# Binding a PPOX class F420-dependent oxidoreductase with a minibinder

The surface covered by the binder was a largely hydrophobic face of β-strands, bordered by loops bearing proline and tyrosine and by several charged side chains. It belonged to a PPOX class F420-dependent oxidoreductase from Chloroflexota. All structures and binding effects described here were predicted by computation, and none was measured.

Target sequence: MHFRHHRARCRDQTAGWLHPRRCGNHPGLPRRANARSFHPPPRSFTVKNFPEDFRDLLKDETKAFLFLATIMPDGSPQVTPIWFNADDEHILINTNEGRVKDRNILADPRVALVIQDPATPYRYLQIRGEVVARATEGADEHINTLSLKYDGKPWPYRAEQKRVIYKIRPRHYDQH

Starting binder, 78 residues: MKELRVFVVIDGEEPAQMMRREAESREELEELIREAKERYAPAVVELVSKVFGVPYTFEADLEEVDGTPVLRLDIKRK

Predicted structure:
Amino acid sequence: MHFRHHRARCRDQTAGWLHPRRCGNHPGLPRRANARSFHPPPRSFTVKNFPEDFRDLLKDETKAFLFLATIMPDGSPQVTPIWFNADDEHILINTNEGRVKDRNILADPRVALVIQDPATPYRYLQIRGEVVARATEGADEHINTLSLKYDGKPWPYRAEQKRVIYKIRPRHYDQH
Amino acid sequence: MKELRVFVVIDGEEPAQMMRREAESREELEELIREAKERYAPAVVELVSKVFGVPYTFEADLEEVDGTPVLRLDIKRK
Repeated sequence: MHFRHHRARCRDQTAGWLHPRRCGNHPGLPRRANARSFHPPPRSFTVKNFPEDFRDLLKDETKAFLFLATIMPDGSPQVTPIWFNADDEHILINTNEGRVKDRNILADPRVALVIQDPATPYRYLQIRGEVVARATEGADEHINTLSLKYDGKPWPYRAEQKRVIYKIRPRHYDQH
Repeated sequence: MKELRVFVVIDGEEPAQMMRREAESREELEELIREAKERYAPAVVELVSKVFGVPYTFEADLEEVDGTPVLRLDIKRK
């Protein structure tokens, strides 16, 4: 785990998965992206129709913050911070297989995002959209790219992690 | 010189490093910590509460991990 703190709260969630069904037993899952076509986005890429006044938040040097809302089984939101980048079509995030957000997205691909300006925290872009692809191929390279962007260091490999990429298609923007 | 790392945890799950800042002096480090607790954390609480429709508050805890100061912002539902 790259996040170094003296409490391992993530392990409690992992330990709660006594008998998870992770081997693709759910035929309603979003179609996987072809990982061979995945490339880290060039810094000049802009998600199509992304609001002009907020395009600076997609630049790697801005290191903008993203808060992701997913839909829990009871319909309530789960909100987590997460690293991101973008290509010319999608916002890209990375998580471990089996996390609460991963299970939520598999059950309901609708998401909400906030991309926050690190220098002006009350300036942000709200996005409603959906996950249109989930890929494991290329996911280790992707979390490494995000680690270099946000932390300036390579992502530490851990054999027990299985990384996944979500490609998010924005549908609606609300500027603040 | 030291660096400050700021982690955000929402509802006790999936912590993420939100910031890494370099400090050239103890005074600068203390100012970065104060800014995170007094300006950044309240902004995150307001943003998460308002935009996602879930009322939140926070607790801040300053720790040291491998010689590096780490500020943990626990963003919690009221």

The binder's first two strands laid Val8, Ile10, Ala16 and Met18 around the target's Pro81, while its first helix set Val44 and Leu47 against the target's Phe67. Salt bridges joined binder Arg5 to target Asp151 and binder Glu14 to target Lys101. Each candidate carried one edit to the baseline, the best binder up to that point.

1. Taken alone, Val44→Thr in the first helix was predicted to tighten binding relative to the starting design. Valine had rested against the target's Phe67. Threonine, similar in shape, kept that contact and added a hydrogen bond to the target's Gln116, suggesting that this position suited a small side chain able to serve both a ring and an amide. The binder shifted, bringing its Val48 onto Phe67 as its Leu47 left that ring. This candidate became the baseline.

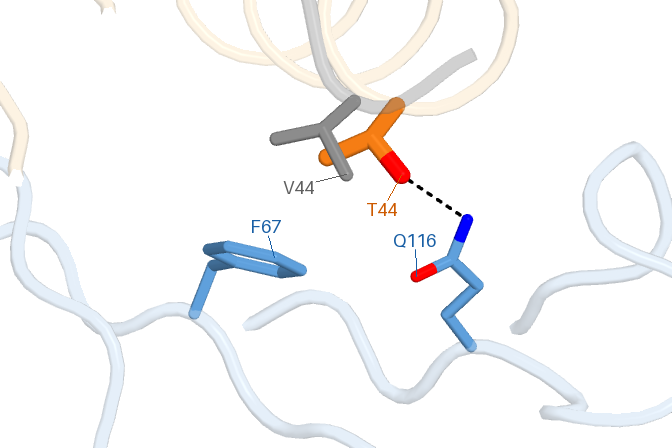
Val44→Thr, with the old side chain in gray, the new one in orange and target residues Phe67 and Gln116 in blue. Each close-up shows one of several predicted models, with close polar atoms joined by dashes; the discussion ignores those that don't recur across predictions.

2. Ala43→Ile, in the same helix, greatly weakened the computed affinity. Both side chains lay against Pro121 and Tyr122 in a target loop, so the extra bulk found no new partner, and the binder shifted. Alanine probably allowed a close approach that the branched isoleucine obstructed. The edit was dropped.

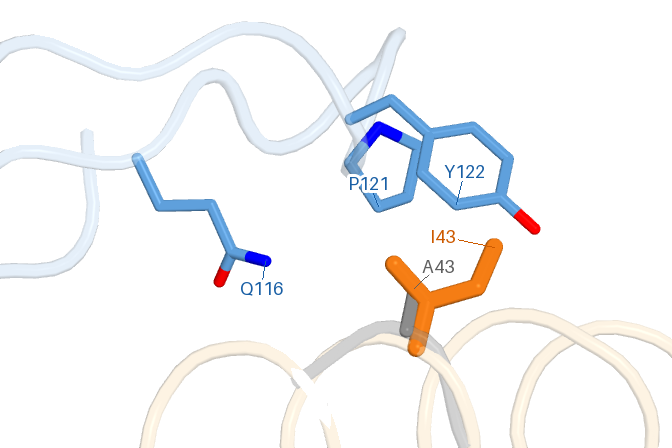
Ala43→Ile beside target residues Gln116, Pro121 and Tyr122.

3. The Leu47→Ile candidate was expected to bind more strongly than the baseline. At this helix position leucine had touched the target's Val114, Gln116 and Tyr124, and isoleucine traded Gln116 for Tyr122. As the pose adjusted, binder Glu46 also met Tyr122 and formed a hydrogen bond with it. Moving the branch point nearer the backbone may have seated the helix better against the two tyrosines. The edit joined Thr44 in the baseline.

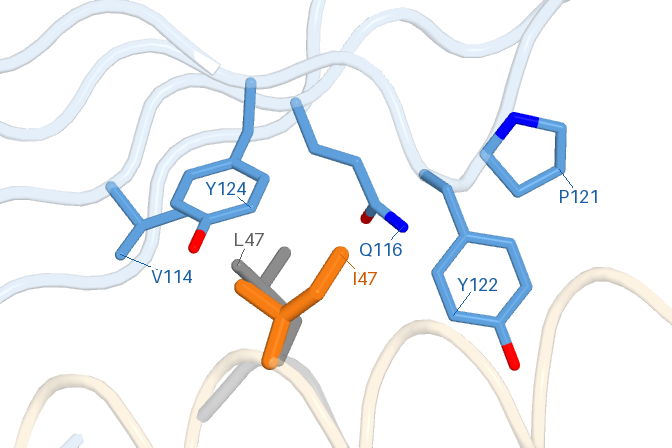
Leu47→Ile among target residues Val114, Gln116, Tyr122 and Tyr124.

4. The affinity of the reversion Thr44→Val was estimated to be far lower than that of the baseline. Valine still lay on the target's Phe67 but had no hydroxyl to offer Gln116. No other contact changed, which supported the inference that this hydrogen bond was threonine's advantage over valine. Thr44 stayed.

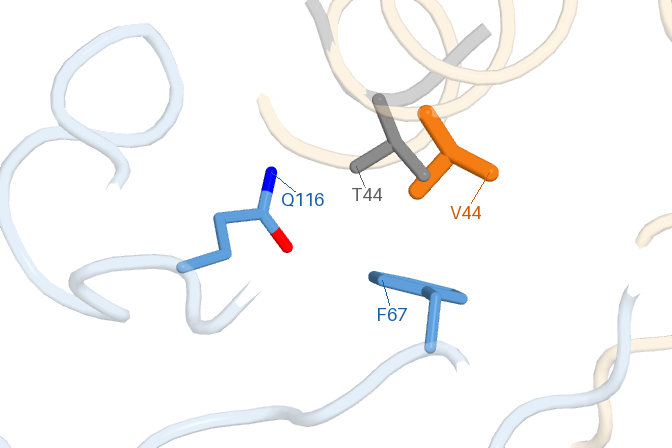
Thr44→Val with target residues Phe67 and Gln116.

5. On its own, Val51→His was predicted to make binding much weaker. Valine, late in the first helix, had fitted against the target's Val114, Tyr124 and Gln126. In the shifted pose histidine lay elsewhere, beside target Asp151 and Gly152, with hydrogen bonds to Lys63 and the backbone of Lys149. The larger, polar ring apparently suited valine's site poorly, and the new bonds did not compensate. The baseline was unchanged.

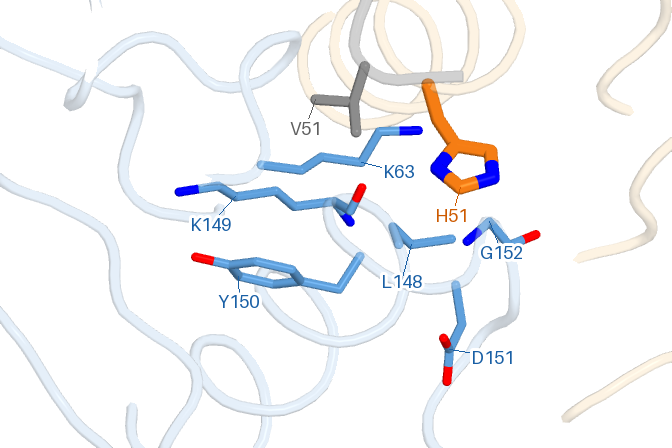
Val51→His near target residues Lys63, Lys149, Asp151 and Gly152, with the old binder laid onto the new pose.

6. Tyr40→Leu, earlier in the helix, improved the modelled affinity. Tyrosine had contacted the target's Phe65 and Gln116, whereas leucine kept Phe65 and reached Pro118 and Pro121. A compact aliphatic group plausibly matched these nonpolar rings better than a long phenol did. Binder Ile47 meanwhile took up contact with Gln116, and binder Glu13 regained a hydrogen bond to target Gln78. The baseline now carried Tyr40→Leu/Val44→Thr/Leu47→Ile.

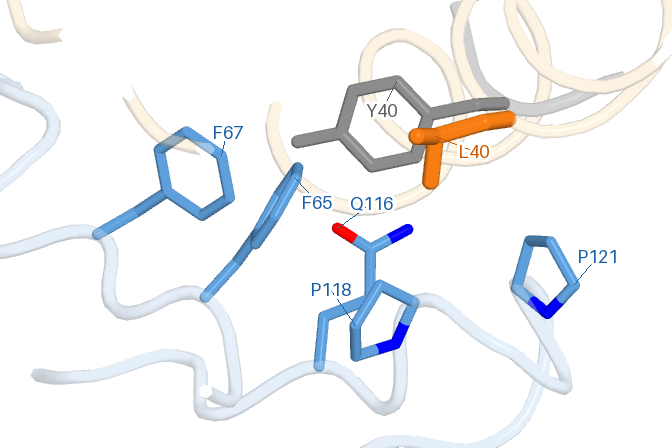
Tyr40→Leu among target residues Phe65, Gln116, Pro118 and Pro121.

7. The Arg39→Leu candidate was expected to bind on a par with the baseline. Arginine had only grazed the target's Pro121 from the helix, while leucine settled against both Pro121 and Tyr122. However, binder Leu40 lost target Pro118, and binder Glu13 lost its bond to Gln78. Gains and losses may have cancelled, and the edit was not kept.

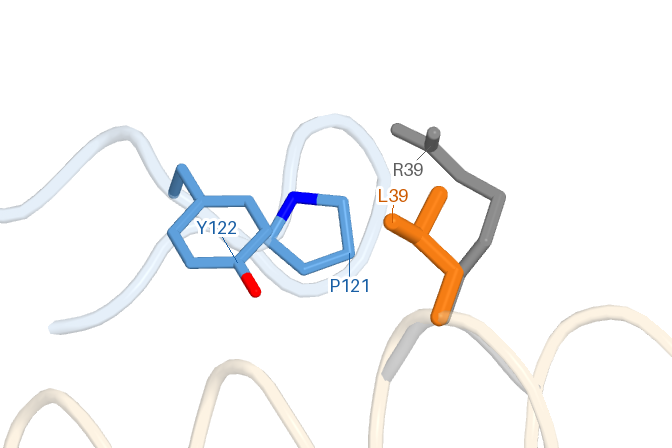
Arg39→Leu beside target residues Pro121 and Tyr122.

8. With Arg20→His, in the second strand, affinity was estimated to be close to that of the baseline. Arginine had leaned on the target's Asp151 and hydrogen-bonded to its backbone. Histidine preserved the backbone bond and added one to the side chain, so either polar residue seemed an adequate partner. Arg20 was retained.

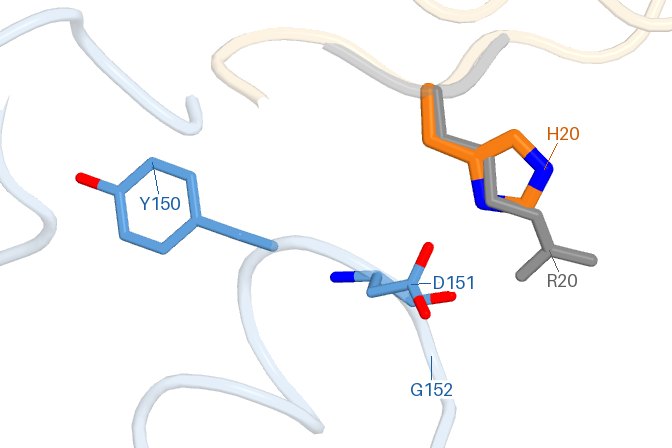
Arg20→His with target residues Tyr150, Asp151 and Gly152.

9. By itself, Met18→Tyr in the same strand was predicted to loosen binding. Methionine had spanned the target's Phe65 and Pro81. Tyrosine kept Phe65, exchanged Pro81 for Phe67 and hydrogen-bonded to Gln116. Accommodating the rigid ring may have cost more than it returned, since the binder lost the Glu14 salt bridge, the Glu13 hydrogen bond and the contact of Leu40 with target Pro118. The candidate was set aside.

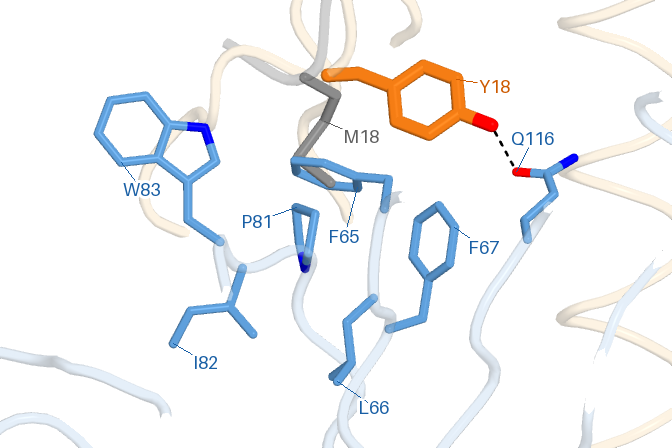
Met18→Tyr among target residues Phe65, Phe67, Pro81 and Gln116.

10. Val51→His, tried again with Leu40 now present, sharply lowered the computed affinity. This time histidine remained by the target's Tyr124 and Gln126 and hydrogen-bonded to the tyrosine, but it gave up Val114. The pose shifted, and binder Phe52 came away from target Phe67. Two different placements thus gave the same outcome, pointing to a poor fit for the ring. Valine remained.

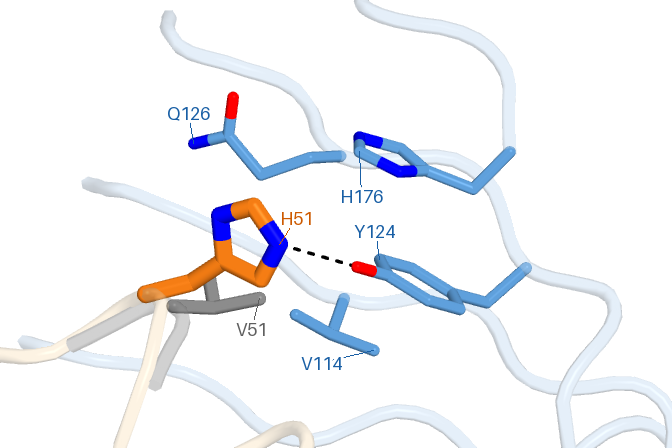
Val51→His near target residues Val114, Tyr124 and Gln126, with the old binder superimposed on the new pose.

11. The Val51→Leu candidate was expected to bind far more weakly than the baseline. Leucine left the target's Tyr124 and Gln126 for the patch of Phe67, Ala69, Val79, Ala112 and Val114, which binder Phe52 occupied in the baseline. With this shift, binder Ile10 and Met18 both lost target Pro81. Since leucine is also nonpolar, size or shape was the likely difficulty. The edit was rejected.

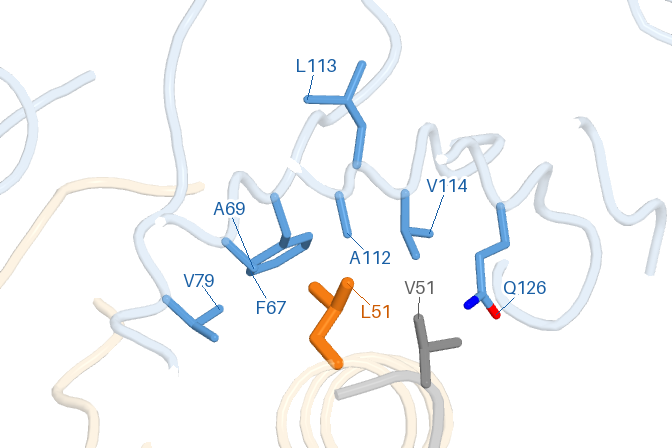
Val51→Leu with target residues Phe67, Ala69, Val79, Ala112 and Val114.

12. For Lys50→Met, in the first helix, affinity was estimated to be lower than the baseline's. Lysine had scarcely reached the target's Tyr124, while methionine lay against both Tyr124 and Gln126, with the binder in a different pose. The local contacts did not explain the loss, though the rearrangement may have contributed. Lys50 was kept.

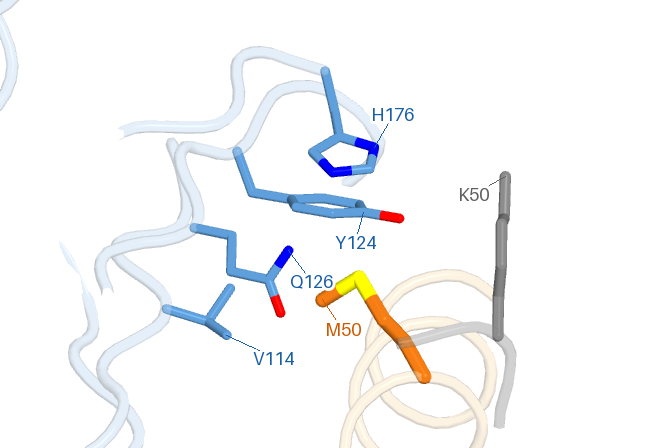
Lys50→Met near target residues Tyr124 and Gln126, with the old binder overlaid on the new pose.

13. Taken alone, Phe52→Val was predicted to weaken binding. From the end of the helix, phenylalanine had covered the target's Phe67, Ala69, Val79, Ala112, Leu113 and Val114. Valine reached only Pro77 in a shifted pose. Although binder Val51 moved onto target Val79, this apparently could not replace the broad cover of the aromatic ring. The baseline stood.

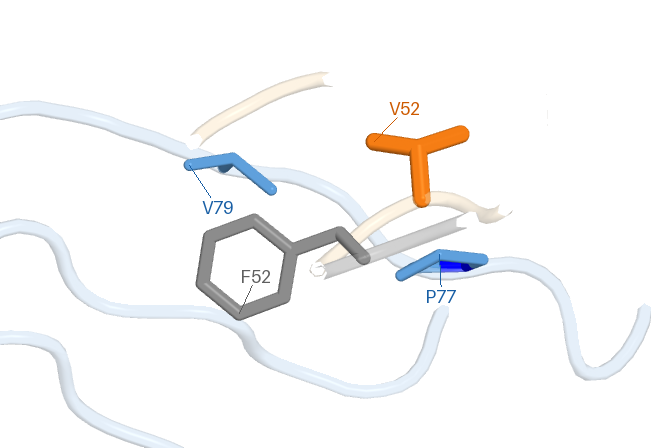
Phe52→Val beside target residues Pro77 and Val79, with the old binder laid onto the new pose.

14. Ile47→Glu severely reduced the predicted affinity. Isoleucine had nestled among the target's Val114, Gln116, Tyr122 and Tyr124. The glutamate candidate could not be placed reliably on the target, so its contacts were unknown. A likely cause was the cost of stripping water from a carboxylate in a site with no positive partner. The edit was discarded.

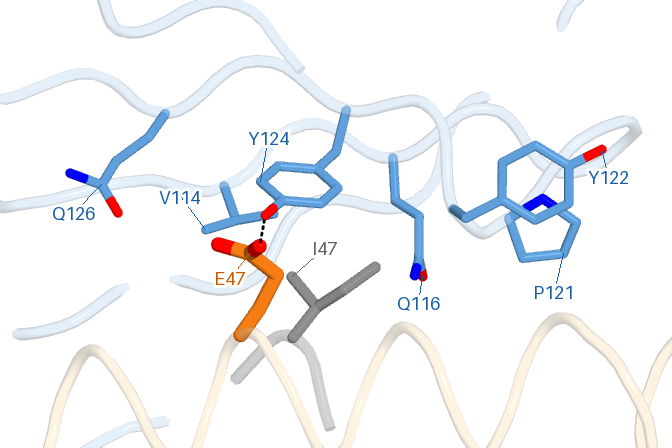
Ile47→Glu with target residues Val114, Gln116, Tyr122 and Tyr124.

15. The Ile10→Glu candidate, edited in the first strand, was expected to bind much more weakly than the baseline. Isoleucine had engaged the target's Phe67, Val79 and Pro81, whereas glutamate touched only Thr80. Binder Glu14 also lost its contact with target Arg99 and its salt bridge to Lys101. A charged group seemed unable to stand in for a hydrophobic anchor, and Ile10 stayed.

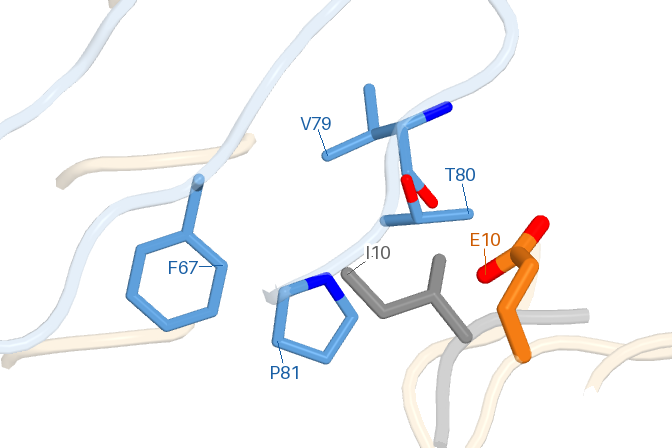
Ile10→Glu among target residues Phe67, Val79, Thr80 and Pro81.

16. The affinity of Val51→Phe was estimated to be far below that of the baseline. Like leucine, phenylalanine abandoned the target's Tyr124 and Gln126 for the patch around Phe67, Val79 and Ala112. The binder shifted, its Ile10 losing target Pro81 and its Glu14 losing the salt bridge. Extensive local packing probably came at the expense of the wider interface, and the edit was not adopted.

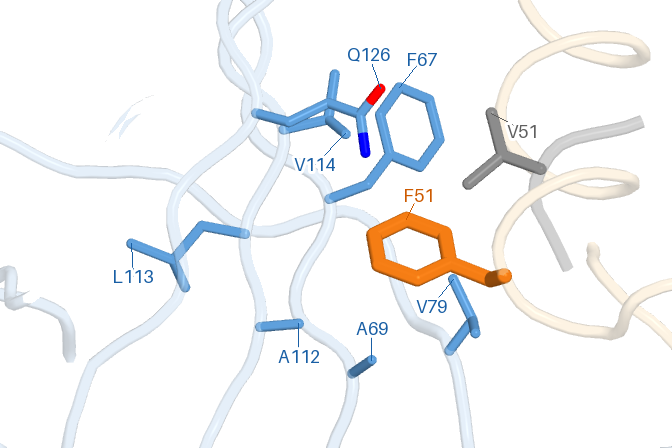
Val51→Phe with target residues Phe67, Ala69, Val79, Ala112, Leu113 and Val114.

17. On its own, Thr44→Gln was predicted to give weaker binding than the baseline. Glutamine preserved both the contact with the target's Phe67 and the hydrogen bond to Gln116. Elsewhere, binder Glu13, Glu14 and Ala16 lost their respective links to target Gln78, Lys101 and Pro81. The hydrogen bond therefore seemed most useful when it came from a short side chain. Threonine was retained.

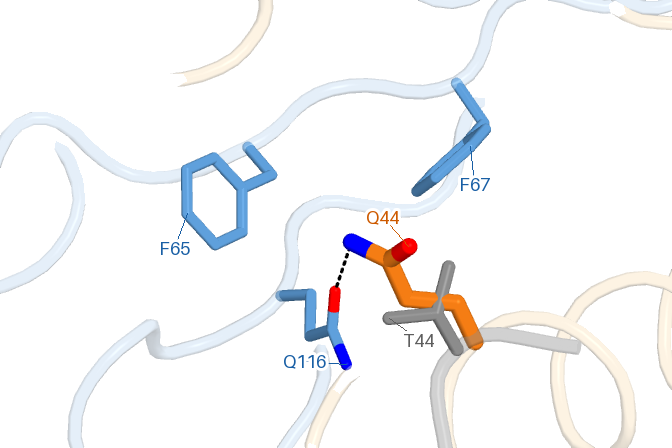
Thr44→Gln beside target residues Phe65, Phe67 and Gln116.

The best design overall was candidate 6, Tyr40→Leu/Val44→Thr/Leu47→Ile. It was predicted to bind far better than the starting design, and its interface was modelled with confidence.

Final sequence: MKELRVFVVIDGEEPAQMMRREAESREELEELIREAKERLAPATVEIVSKVFGVPYTFEADLEEVDGTPVLRLDIKRK

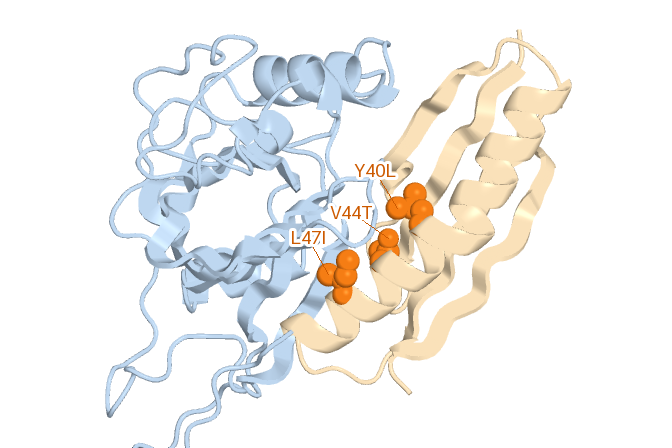
The final complex, with the target in pale blue, the binder in pale orange and the side chains from Tyr40→Leu/Val44→Thr/Leu47→Ile as orange spheres.

The predictions favored a binder helix whose side chains were closely sized to this surface. It had leucine at 40 for the target's Phe65 and loop prolines, a small residue at 43, and threonine at 44 to meet both Phe67 and Gln116. Farther along, it had β-branched hydrophobic residues at 47 and 51 against target Val114 and Tyr124, and an aromatic ring at 52 across the nonpolar strands. On the binder's own strands, the predictions favored hydrophobic Ile10 and flexible Met18 around target Pro81, with either arginine or histidine at 20 facing Asp151.

They disfavored negative charge at binder positions 10 and 47, added bulk at 18, 43, 44 and 51, a small residue at 52, and methionine at 50. New local contacts often brought no predicted benefit when established ones were lost elsewhere, and the edits that helped kept or reduced the size of the side chain.